# Shaping a nanobody against enterobactin synthase component D

A phenylalanine sits in a loop of enterobactin synthase component D from a Deltaproteobacteria bacterium, offering its aromatic ring to a binder. The site around it includes largely nonpolar strands, further loops, and a helical patch with acidic residues and a tryptophan.

The target sequence: MAGLGLKKEIKGVGIDLESFSRSVDFKIRRHVCVDSELEWLESLPTKQANRALRIIFSAKESIFKCIYPGTKTYLTFKDAAVSVNETEKNFKFIIFKSFPGIIQQGFPHGGRYSEMDKMLLTSVYI

The starting nanobody: DVQLQESGGGLVQAGGSLRLSCAASGSTIKFYDRGWWRQAPGKEREFVARIDSSGSTDLADSVKGRFTISIDSAENTLALQMNRLKPEDTAVYYCFALSSRFYWGQGTQVTVSS

Structure prediction before any mutation:
């Protein structure tokens, strides 16, 4: 009887594809971003801040897609915080809710992003 | 360069109390959220408590009524007061903090003997 009580765990993966060609109204940052993200956007010149907001938005979409199958819960944008590393083209994230066996609040997880042909692709795994 | 350092762990009898502290070294930095998680050997990490910049707190059901999370405003340090400790509270406790980046500590061992 091999199967035993131990199984390989499939946590989650999420992806999101966004167009850089379409403008995003910068006012949406107040609905998308938590305070740490707003602080970062305020430290950037206008063009870079708009681009950063798109990365945050897409990252959060990937996070939601990653955790929804296991949690069956729709999170709001304010339920996650993202910290972008533009040099490495990756990000870290935490969520502010816990789902035992899936994801715990306050614990950092990783994601990556890439840009090609005016498209932004984000991906996360847990 | 901010580093978080936990202190106050140790060995305590069941029913006893411990107070953990988490200090941030480096320049003055604003934190938006701070908290604790724990991990016992062979178990998944477990959220313990969180406090945001407004002072609002969230605690895991397993510790409600026994643990209190707070900020010592004089020293701007995060604290976790743990009362009526049980053997099930035995774990390494880690603080975490959110600023422009995510920070987490090295952990401090709490061992509760029966």
């Amino acid at each position: 009887m091999a199967g035993l009580g131990l199984k390989k765990e499939i946590k989650g993966v999420g992806i999101d594809l966004e167009s850089f060609s379409r403008s995003v109204d910068f006012k949406i940052r107040r609905h998308v971003c938590v305070d740490s993200e707003l602080e970062w956007l305020e430290s950037l010149p206008t063009k870079q801040a708009n681009r950063a907001l798109r990365i945050i938005f897409s990252a959060k979409e990937s996070i939601f897609k990653c955790i929804y199958p296991g949690t069956k819960t729709y999170l709001t944008f304010k339920d996650a915080a993202v910290s972008v590393n533009e040099t490495e083209k990756n990000f870290k994230f935490i969520i502010f809710k816990s789902f035992p066996g899936i994801i715990q609040q306050g614990f950092p997880h990783g994601g990556r992003y890439s840009e090609m042909d005016k498209m932004l692709l984000t991906s996360v795994y847990i | 360069d901010v580093q978080l350092q936990e202190s106050g762990g140790g060995l305590v009898q069941a029913g006893g109390s411990l107070r953990l502290s988490c200090a941030a070294s480096g320049s003055t930095i604003k934190f938006y959220d701070r908290g604790w998680w724990r991990q016992a050997p062979g178990k998944e990490r477990e959220f313990v408590a969180r406090i945001d910049s407004s002072g609002s707190t969230d605690l895991a059901d397993s510790v409600k009524g026994r643990f209190t999370i707070s900020i010592d405003s004089a020293e701007n340090t995060l604290a976790l007061q743990m009362n009526r400790l049980k053997p099930e509270d035995t774990a390494v406790y880690y603080c975490f903090a959110l600023s422009s980046r995510f920070y987490w500590g090295q952990g401090t061992q709490v061992t509760v003997s029966s």

All structures and outcomes here are computed, with each swap's effect inferred from a predicted interface rather than measured. Numbering runs sequentially along each chain, with no antibody scheme.

Each design is made from the current lead, the best so far, which at first is the starting nanobody.

## S99Y+F102L

Is the S99Y+F102L design a weaker or stronger partner for the target? Much weaker, the prediction says. In the binder's CDR3, Ser99 only grazes target Ser36, while Phe102 lies across the target's strands, on Ala81 to Ser83 and Lys92 to Ile94. After the swaps, no reliable complex emerges. Leucine may cover the strands poorly, or tyrosine may crowd its neighbours; the two effects cannot be separated.

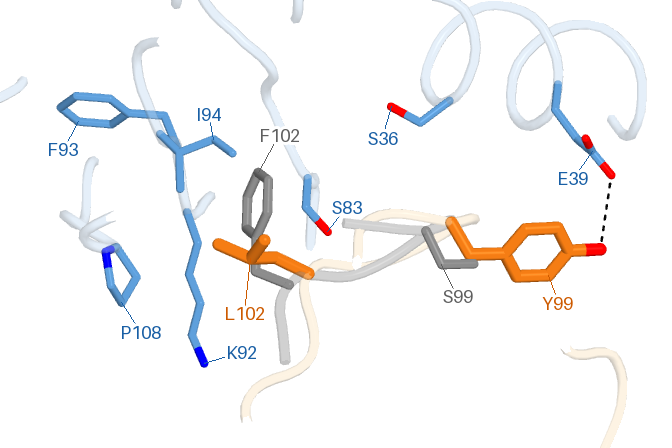
S99Y+F102L, with old side chains gray, new ones orange, and target residues including Ser36, Ser83 and Ile94 blue. Here and below, any dashes link polar atoms that lie close in one sampled model; the text counts only contacts that most of the models share.

## D58L

What does D58L do to predicted binding? It weakens it sharply. Binder Asp58, in CDR2, hydrogen-bonds to target Gln105. A leucine side chain cannot make that bond, which may be why the nanobody's placement becomes uncertain.

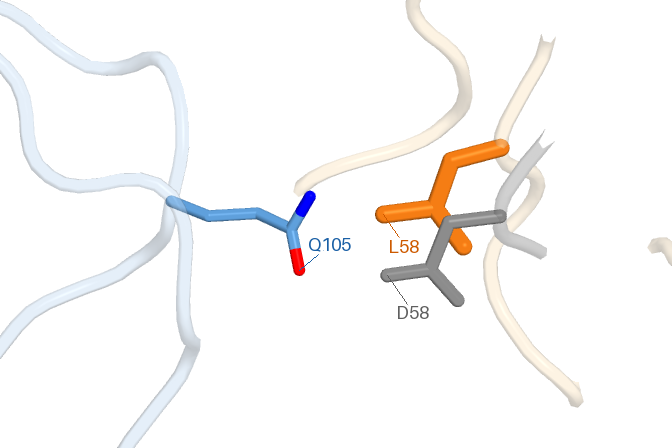
D58L beside target Gln105.

## D58E

Would the D58E design be expected to bind less well than the current lead? Yes, far less well, with no dependable pose. Glutamate keeps the charge but adds a carbon, so the bond to target Gln105 may depend on reach as well as chemistry.

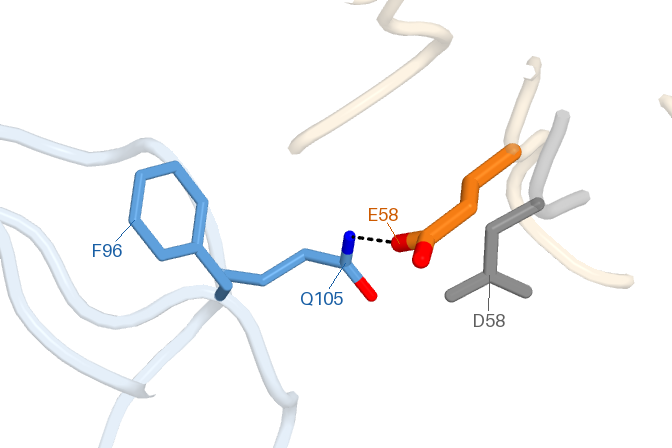
D58E with target Phe96 and Gln105.

## F96T

Does F96T make a weaker or stronger partner? Much weaker, as modelled. The binder's own Phe96, in CDR3, rests against target Gly106, and with threonine there the complex is no longer well defined. Glycine leaves backbone open to a large nonpolar group, which a small polar one probably cannot replace.

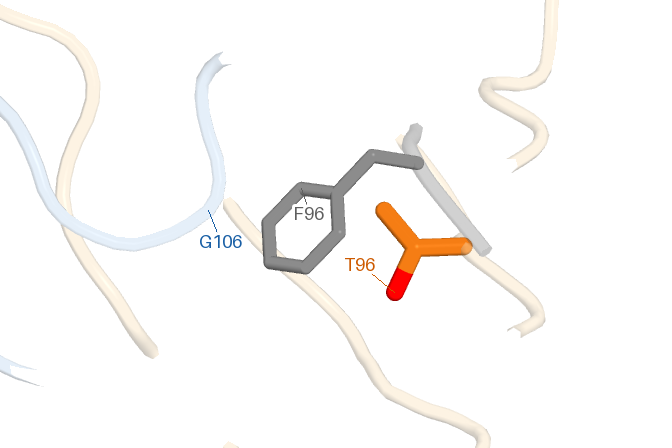
F96T beside target Gly106.

## S100L

What does S100L do to binding? It is predicted to strengthen it. Binder Ser100, in CDR3, makes a backbone hydrogen bond with target Ser83. Leucine keeps this and adds packing against target Glu39 and Trp40, which plausibly outweighs a lost contact between binder Leu98 and target Phe96. This design becomes the current lead.

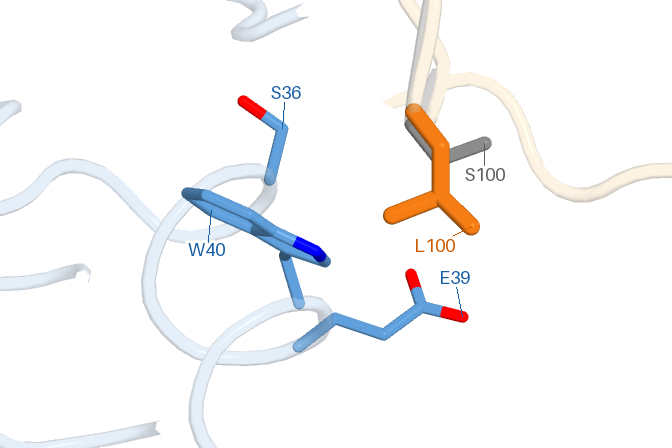
S100L with target Ser36, Glu39 and Trp40.

## Y32N+R50V

Would the Y32N+R50V design bind less well than the current lead? Yes, far less well in the prediction, which finds no convincing pose. Binder Tyr32, in CDR1, lies against target Asp35, Ser36 and Glu39 and hydrogen-bonds to the last. Binder Arg50, in CDR2, leans on target Phe96 and bonds to target Gln105. Both replacements are shorter, and either could be responsible.

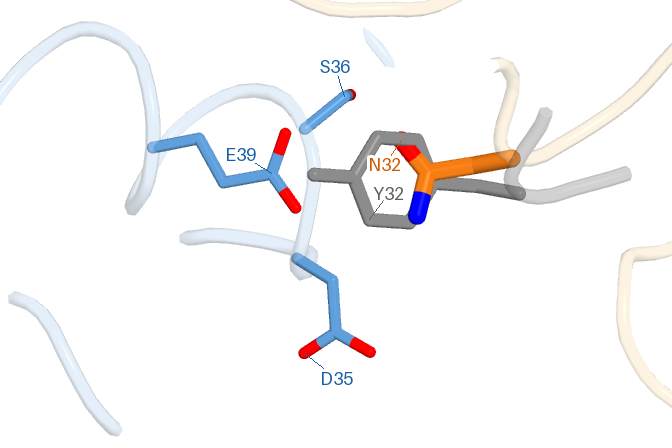
Y32N with target Asp35, Ser36 and Glu39.

## F96K

Is the F96K design a weaker or stronger partner? Far weaker, by the computation. The ring that covered target Gly106 gives way to a flexible, charged chain, and the nanobody cannot be placed reliably. Burying a charge here is probably costly.

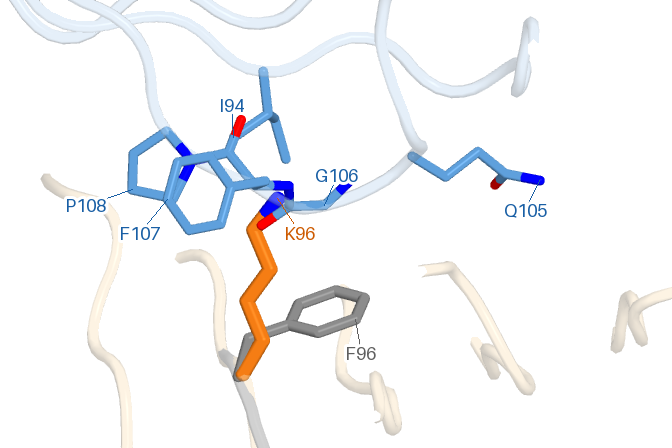
F96K laid onto the earlier design's pose, near target Ile94, Gly106 and Phe107.

## L98Q

What does L98Q do to modelled binding? It weakens it greatly. Binder Leu98, in CDR3, touches target Ser36, and glutamine keeps that contact and adds a hydrogen bond to it. Elsewhere, however, binder Glu44 loses a salt bridge to target Lys11, binder Phe47 loses a backbone bond to target Gln104, and binder Trp37 trades target Phe107 for Gln105. A new hydrogen bond need not pay for the disturbance around it.

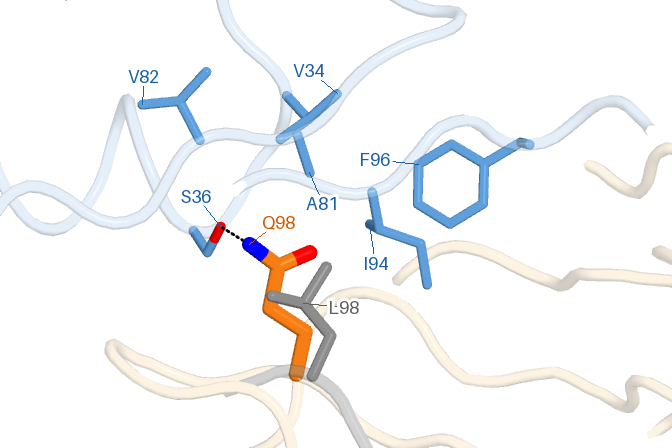
L98Q among target Ser36, Ala81, Ile94 and Phe96.

## L100N+R101Q

Would L100N+R101Q leave binding poorer than in the current lead? Yes, predicted binding is much poorer, and the pose is unresolved. Binder Leu100 had packed against target Glu39 and Trp40, while its CDR3 neighbour Arg101 only brushed target Ser83. Losing the leucine is the natural suspect, but the pair does not isolate it.

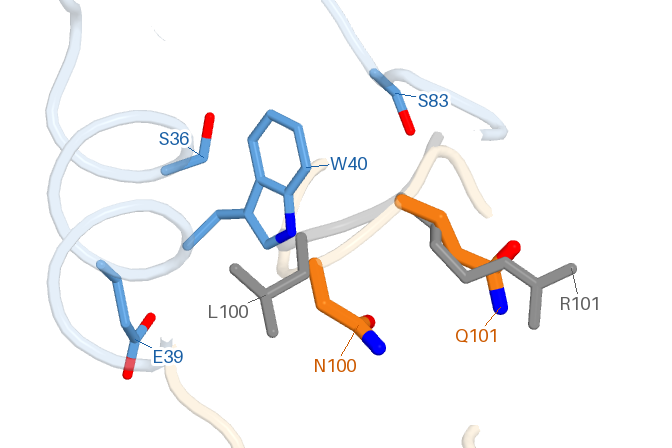
L100N+R101Q with target Glu39, Trp40 and Ser83.

## S99D

Is the S99D design a weaker or stronger partner? Much weaker, it is predicted, with no trustworthy pose. Binder Ser99 scarcely meets target Ser36, so its contacts explain little. Repulsion from the target's acidic helical patch is one possibility.

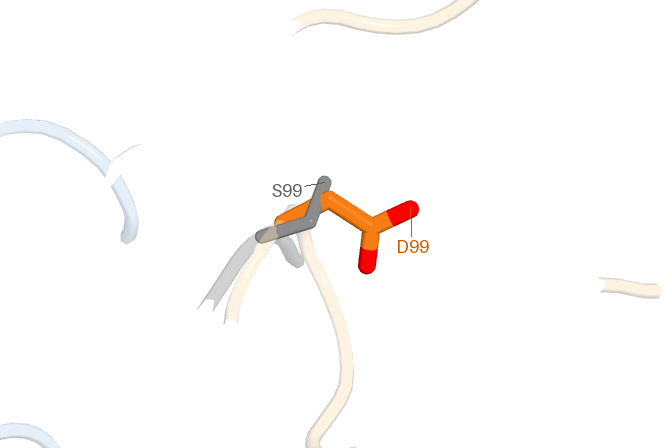
S99D, with no target residue close enough to be drawn.

## F96I+L98V

What does F96I+L98V do to binding? It strengthens it in the model, and the pose shifts. Binder Ile96 meets target Phe107 instead of Gly106, while binder Val98 only skims target Ser36, Ala81, Ile94 and Phe96.

In the binder's framework, Trp37 gains packing against target Ile94 and Phe96, Glu44 exchanges its salt bridge for contact with target Ile103, and Phe47 leaves target Gln104 and Gln105. Smaller side chains that stay nonpolar may let the surfaces settle together differently, though neither swap can claim the credit alone. Both pass into the current lead, joining S100L.

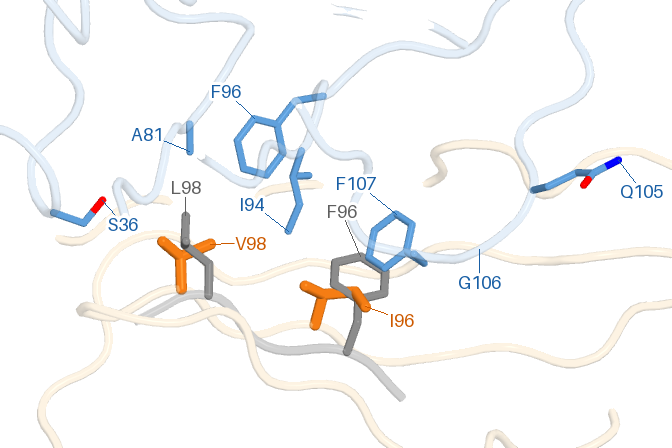
F96I+L98V with target Ser36, Ile94, Phe96 and Phe107.

## L100R

Would the L100R design bind less well than the current lead? No, it is expected to bind better. Arginine retains the packing against target Trp40 and the backbone bond to target Ser83, and adds hydrogen bonds to that serine and the backbone of target Val84. Its long stem seems to stand in for leucine while its tip finds polar partners. The current lead now carries Arg100.

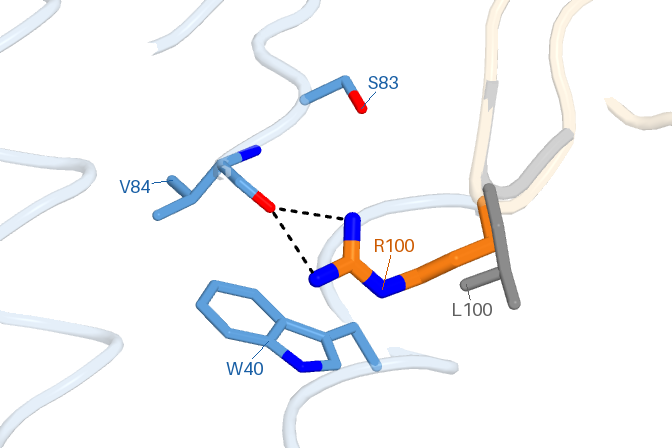
L100R with target Trp40, Ser83 and Val84.

## R50A

Does R50A make a weaker or stronger partner? Far weaker, as computed. Binder Arg50 now bonds to the backbone of target Lys78 and lies against target Phe96. Alanine does neither, just grazing target Gln105. Binder Trp37 and Phe47 also leave target Phe96, with Phe47 returning to target Gln104 and Gln105. The arginine's reach appears to matter.

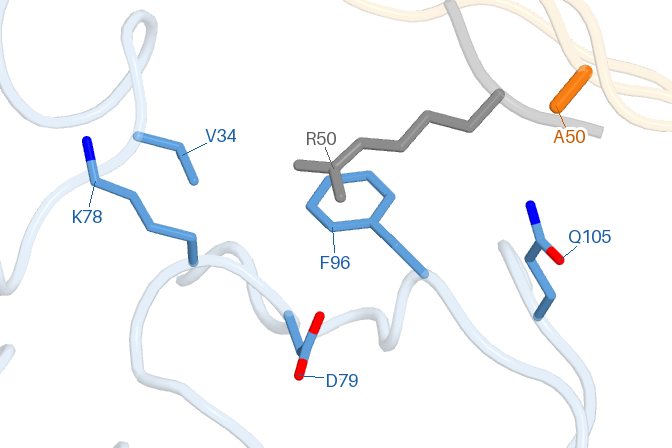
R50A with target Lys78, Phe96 and Gln105.

## R100Y

What does R100Y do to predicted binding? It weakens it severely. Tyrosine keeps the contact with target Trp40 and the backbone bond to target Ser83 but loses arginine's additional bonds. Binder Trp37 and Phe47 slip off target Phe96, while binder Phe47 and Asp58 regain target Gln105. A rigid ring may fit this spot poorly.

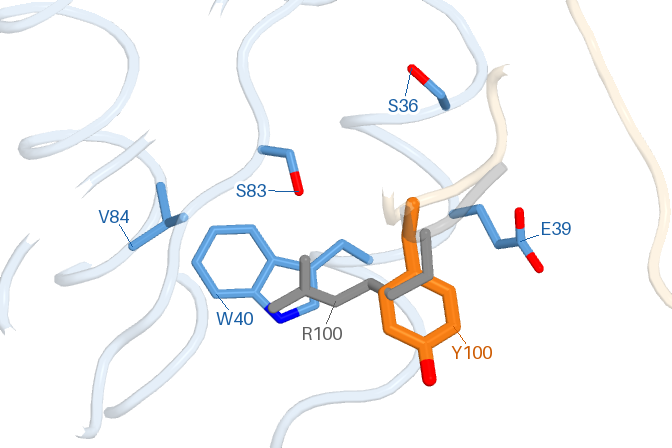
R100Y with target Trp40, Ser83 and Val84.

## R100V

Would the R100V design bind less well than the current lead? No, about as well, the prediction suggests. Valine packs against target Glu39 and Trp40 and keeps the backbone bond to target Ser83. It loses the same bonds as tyrosine and brings the same changes elsewhere, so those alone cannot explain tyrosine's result. Compact nonpolar packing may compensate here. Arg100 stays.

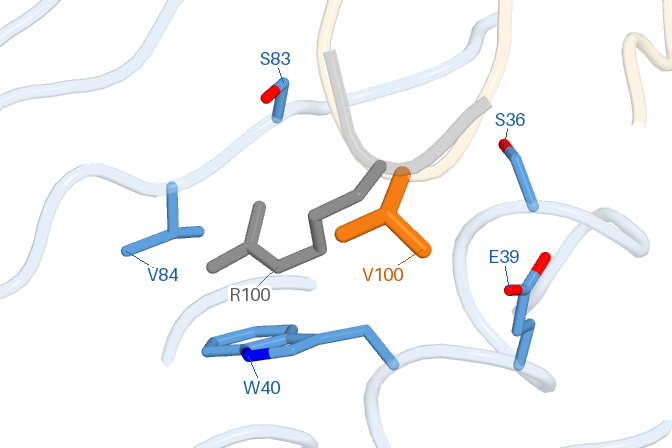
R100V with target Glu39, Trp40 and Ser83.

## D33S+R50A

Is the D33S+R50A design a weaker or stronger partner? Much weaker in the model, with no settled pose. Binder Asp33, in CDR1, and Arg50 both touched target Phe96, and the arginine also bonded to target Lys78. Since R50A is very damaging alone, the effect of D33S remains unknown.

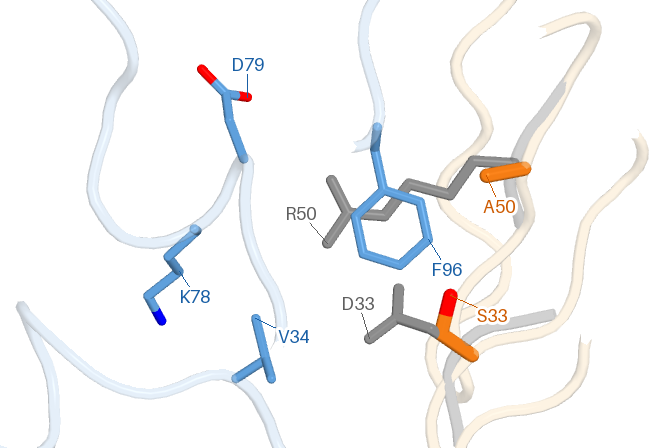
D33S+R50A laid onto the earlier design's pose, near target Val34, Lys78, Asp79 and Phe96.

## S99E

What does S99E do to binding? Nothing notable; predicted binding holds steady. A faint touch on target Ser36 becomes a backbone hydrogen bond, and binder Glu44 and Ser53 gain bonds to target Gly101 and Asp35, respectively. Against that, binder Asp33 leaves target Phe96 and nears the like charge of target Asp35, and binder Trp104 loses target Pro108. These changes may cancel, and the swap is not kept.

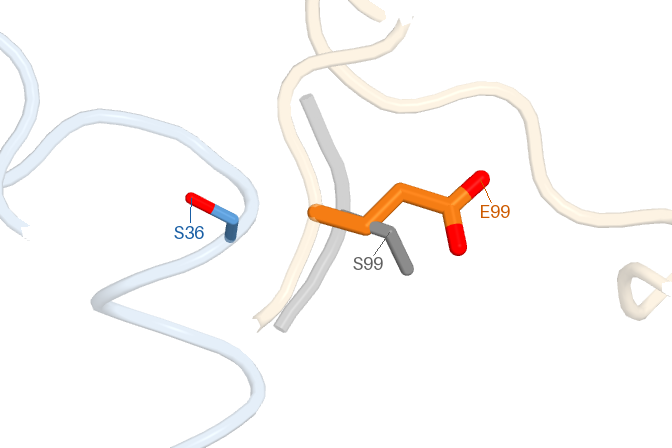
S99E beside target Ser36.

## S99N

Would the S99N design be expected to bind less well than the current lead? Yes, less well. Asparagine, like serine, hardly reaches target Ser36, and binder Glu44 gains a bond to the backbone of target Gly101. The contacts do not explain the decline.

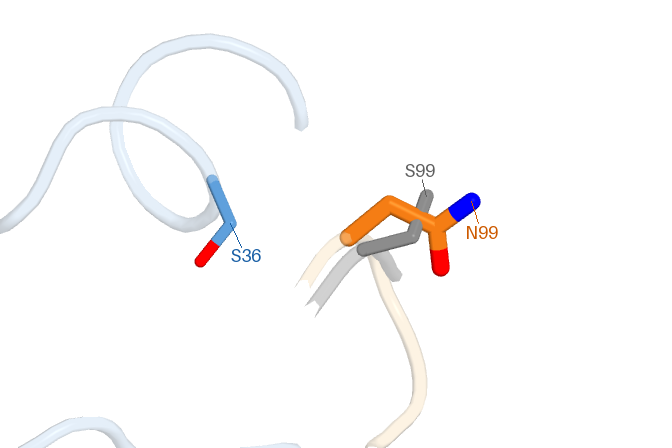
S99N beside target Ser36.

## S99F

Is the S99F design a weaker or stronger partner? Weaker, as modelled. Phenylalanine reaches target Glu39, but binder Asp33 and Trp37 lose target Phe96, and binder Arg45 loses target Phe107. Binder Asp33 instead touches target Val34 and bonds to the backbone of target Asp35, bringing two negative charges close. The local gain seems to cost more elsewhere.

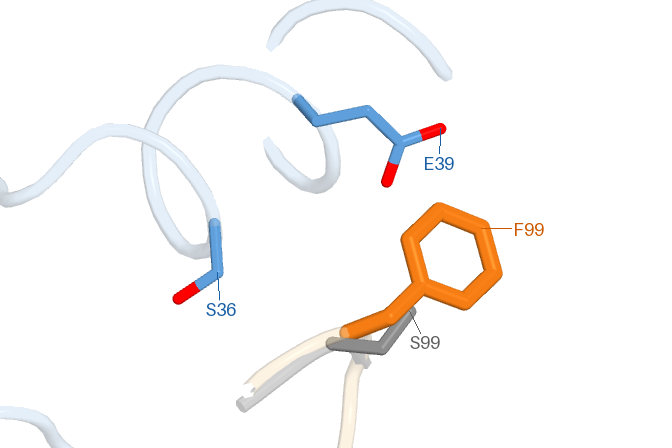
S99F with target Ser36 and Glu39.

## What this target wants from a binder

The best design overall is F96I+L98V+S100R relative to the start. It is predicted to bind far better than the starting nanobody, with a confidently modelled interface.

Its sequence: DVQLQESGGGLVQAGGSLRLSCAASGSTIKFYDRGWWRQAPGKEREFVARIDSSGSTDLADSVKGRFTISIDSAENTLALQMNRLKPEDTAVYYCIAVSRRFYWGQGTQVTVSS

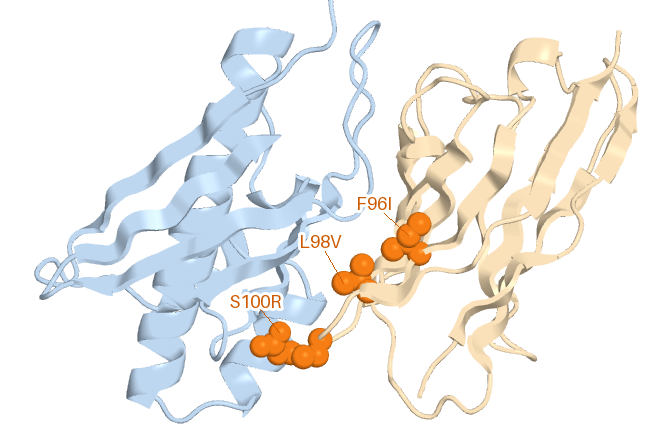
The whole final complex, with the target pale blue, the binder pale orange, and side chains that differ from the start as orange spheres.

The predictions favor a binder that surrounds target Phe96, here with Asp33, Trp37, Phe47 and Arg50. Of these, only the arginine is changed alone, and its long side chain appears important. Binder Phe102 covers the target's strands, binder Tyr32 its acidic helical patch, and binder Arg45 and Trp104 its Phe107, though no swap isolates their contributions.

In the binder's CDR3, the predictions favor nonpolar residues at 96 and 98, with isoleucine and valine the best pair tried. At 100 they favor arginine or valine against target Trp40, along with the backbone bond to target Ser83. At 99, nothing tried beats serine, though glutamate roughly matches it.

They argue against threonine or lysine at binder position 96, glutamine at 98, tyrosine at 100, alanine at 50, and aspartate, asparagine or phenylalanine at 99. At least in the starting pose, they also favor leaving binder Asp58 alone, since even glutamate is a poor substitute.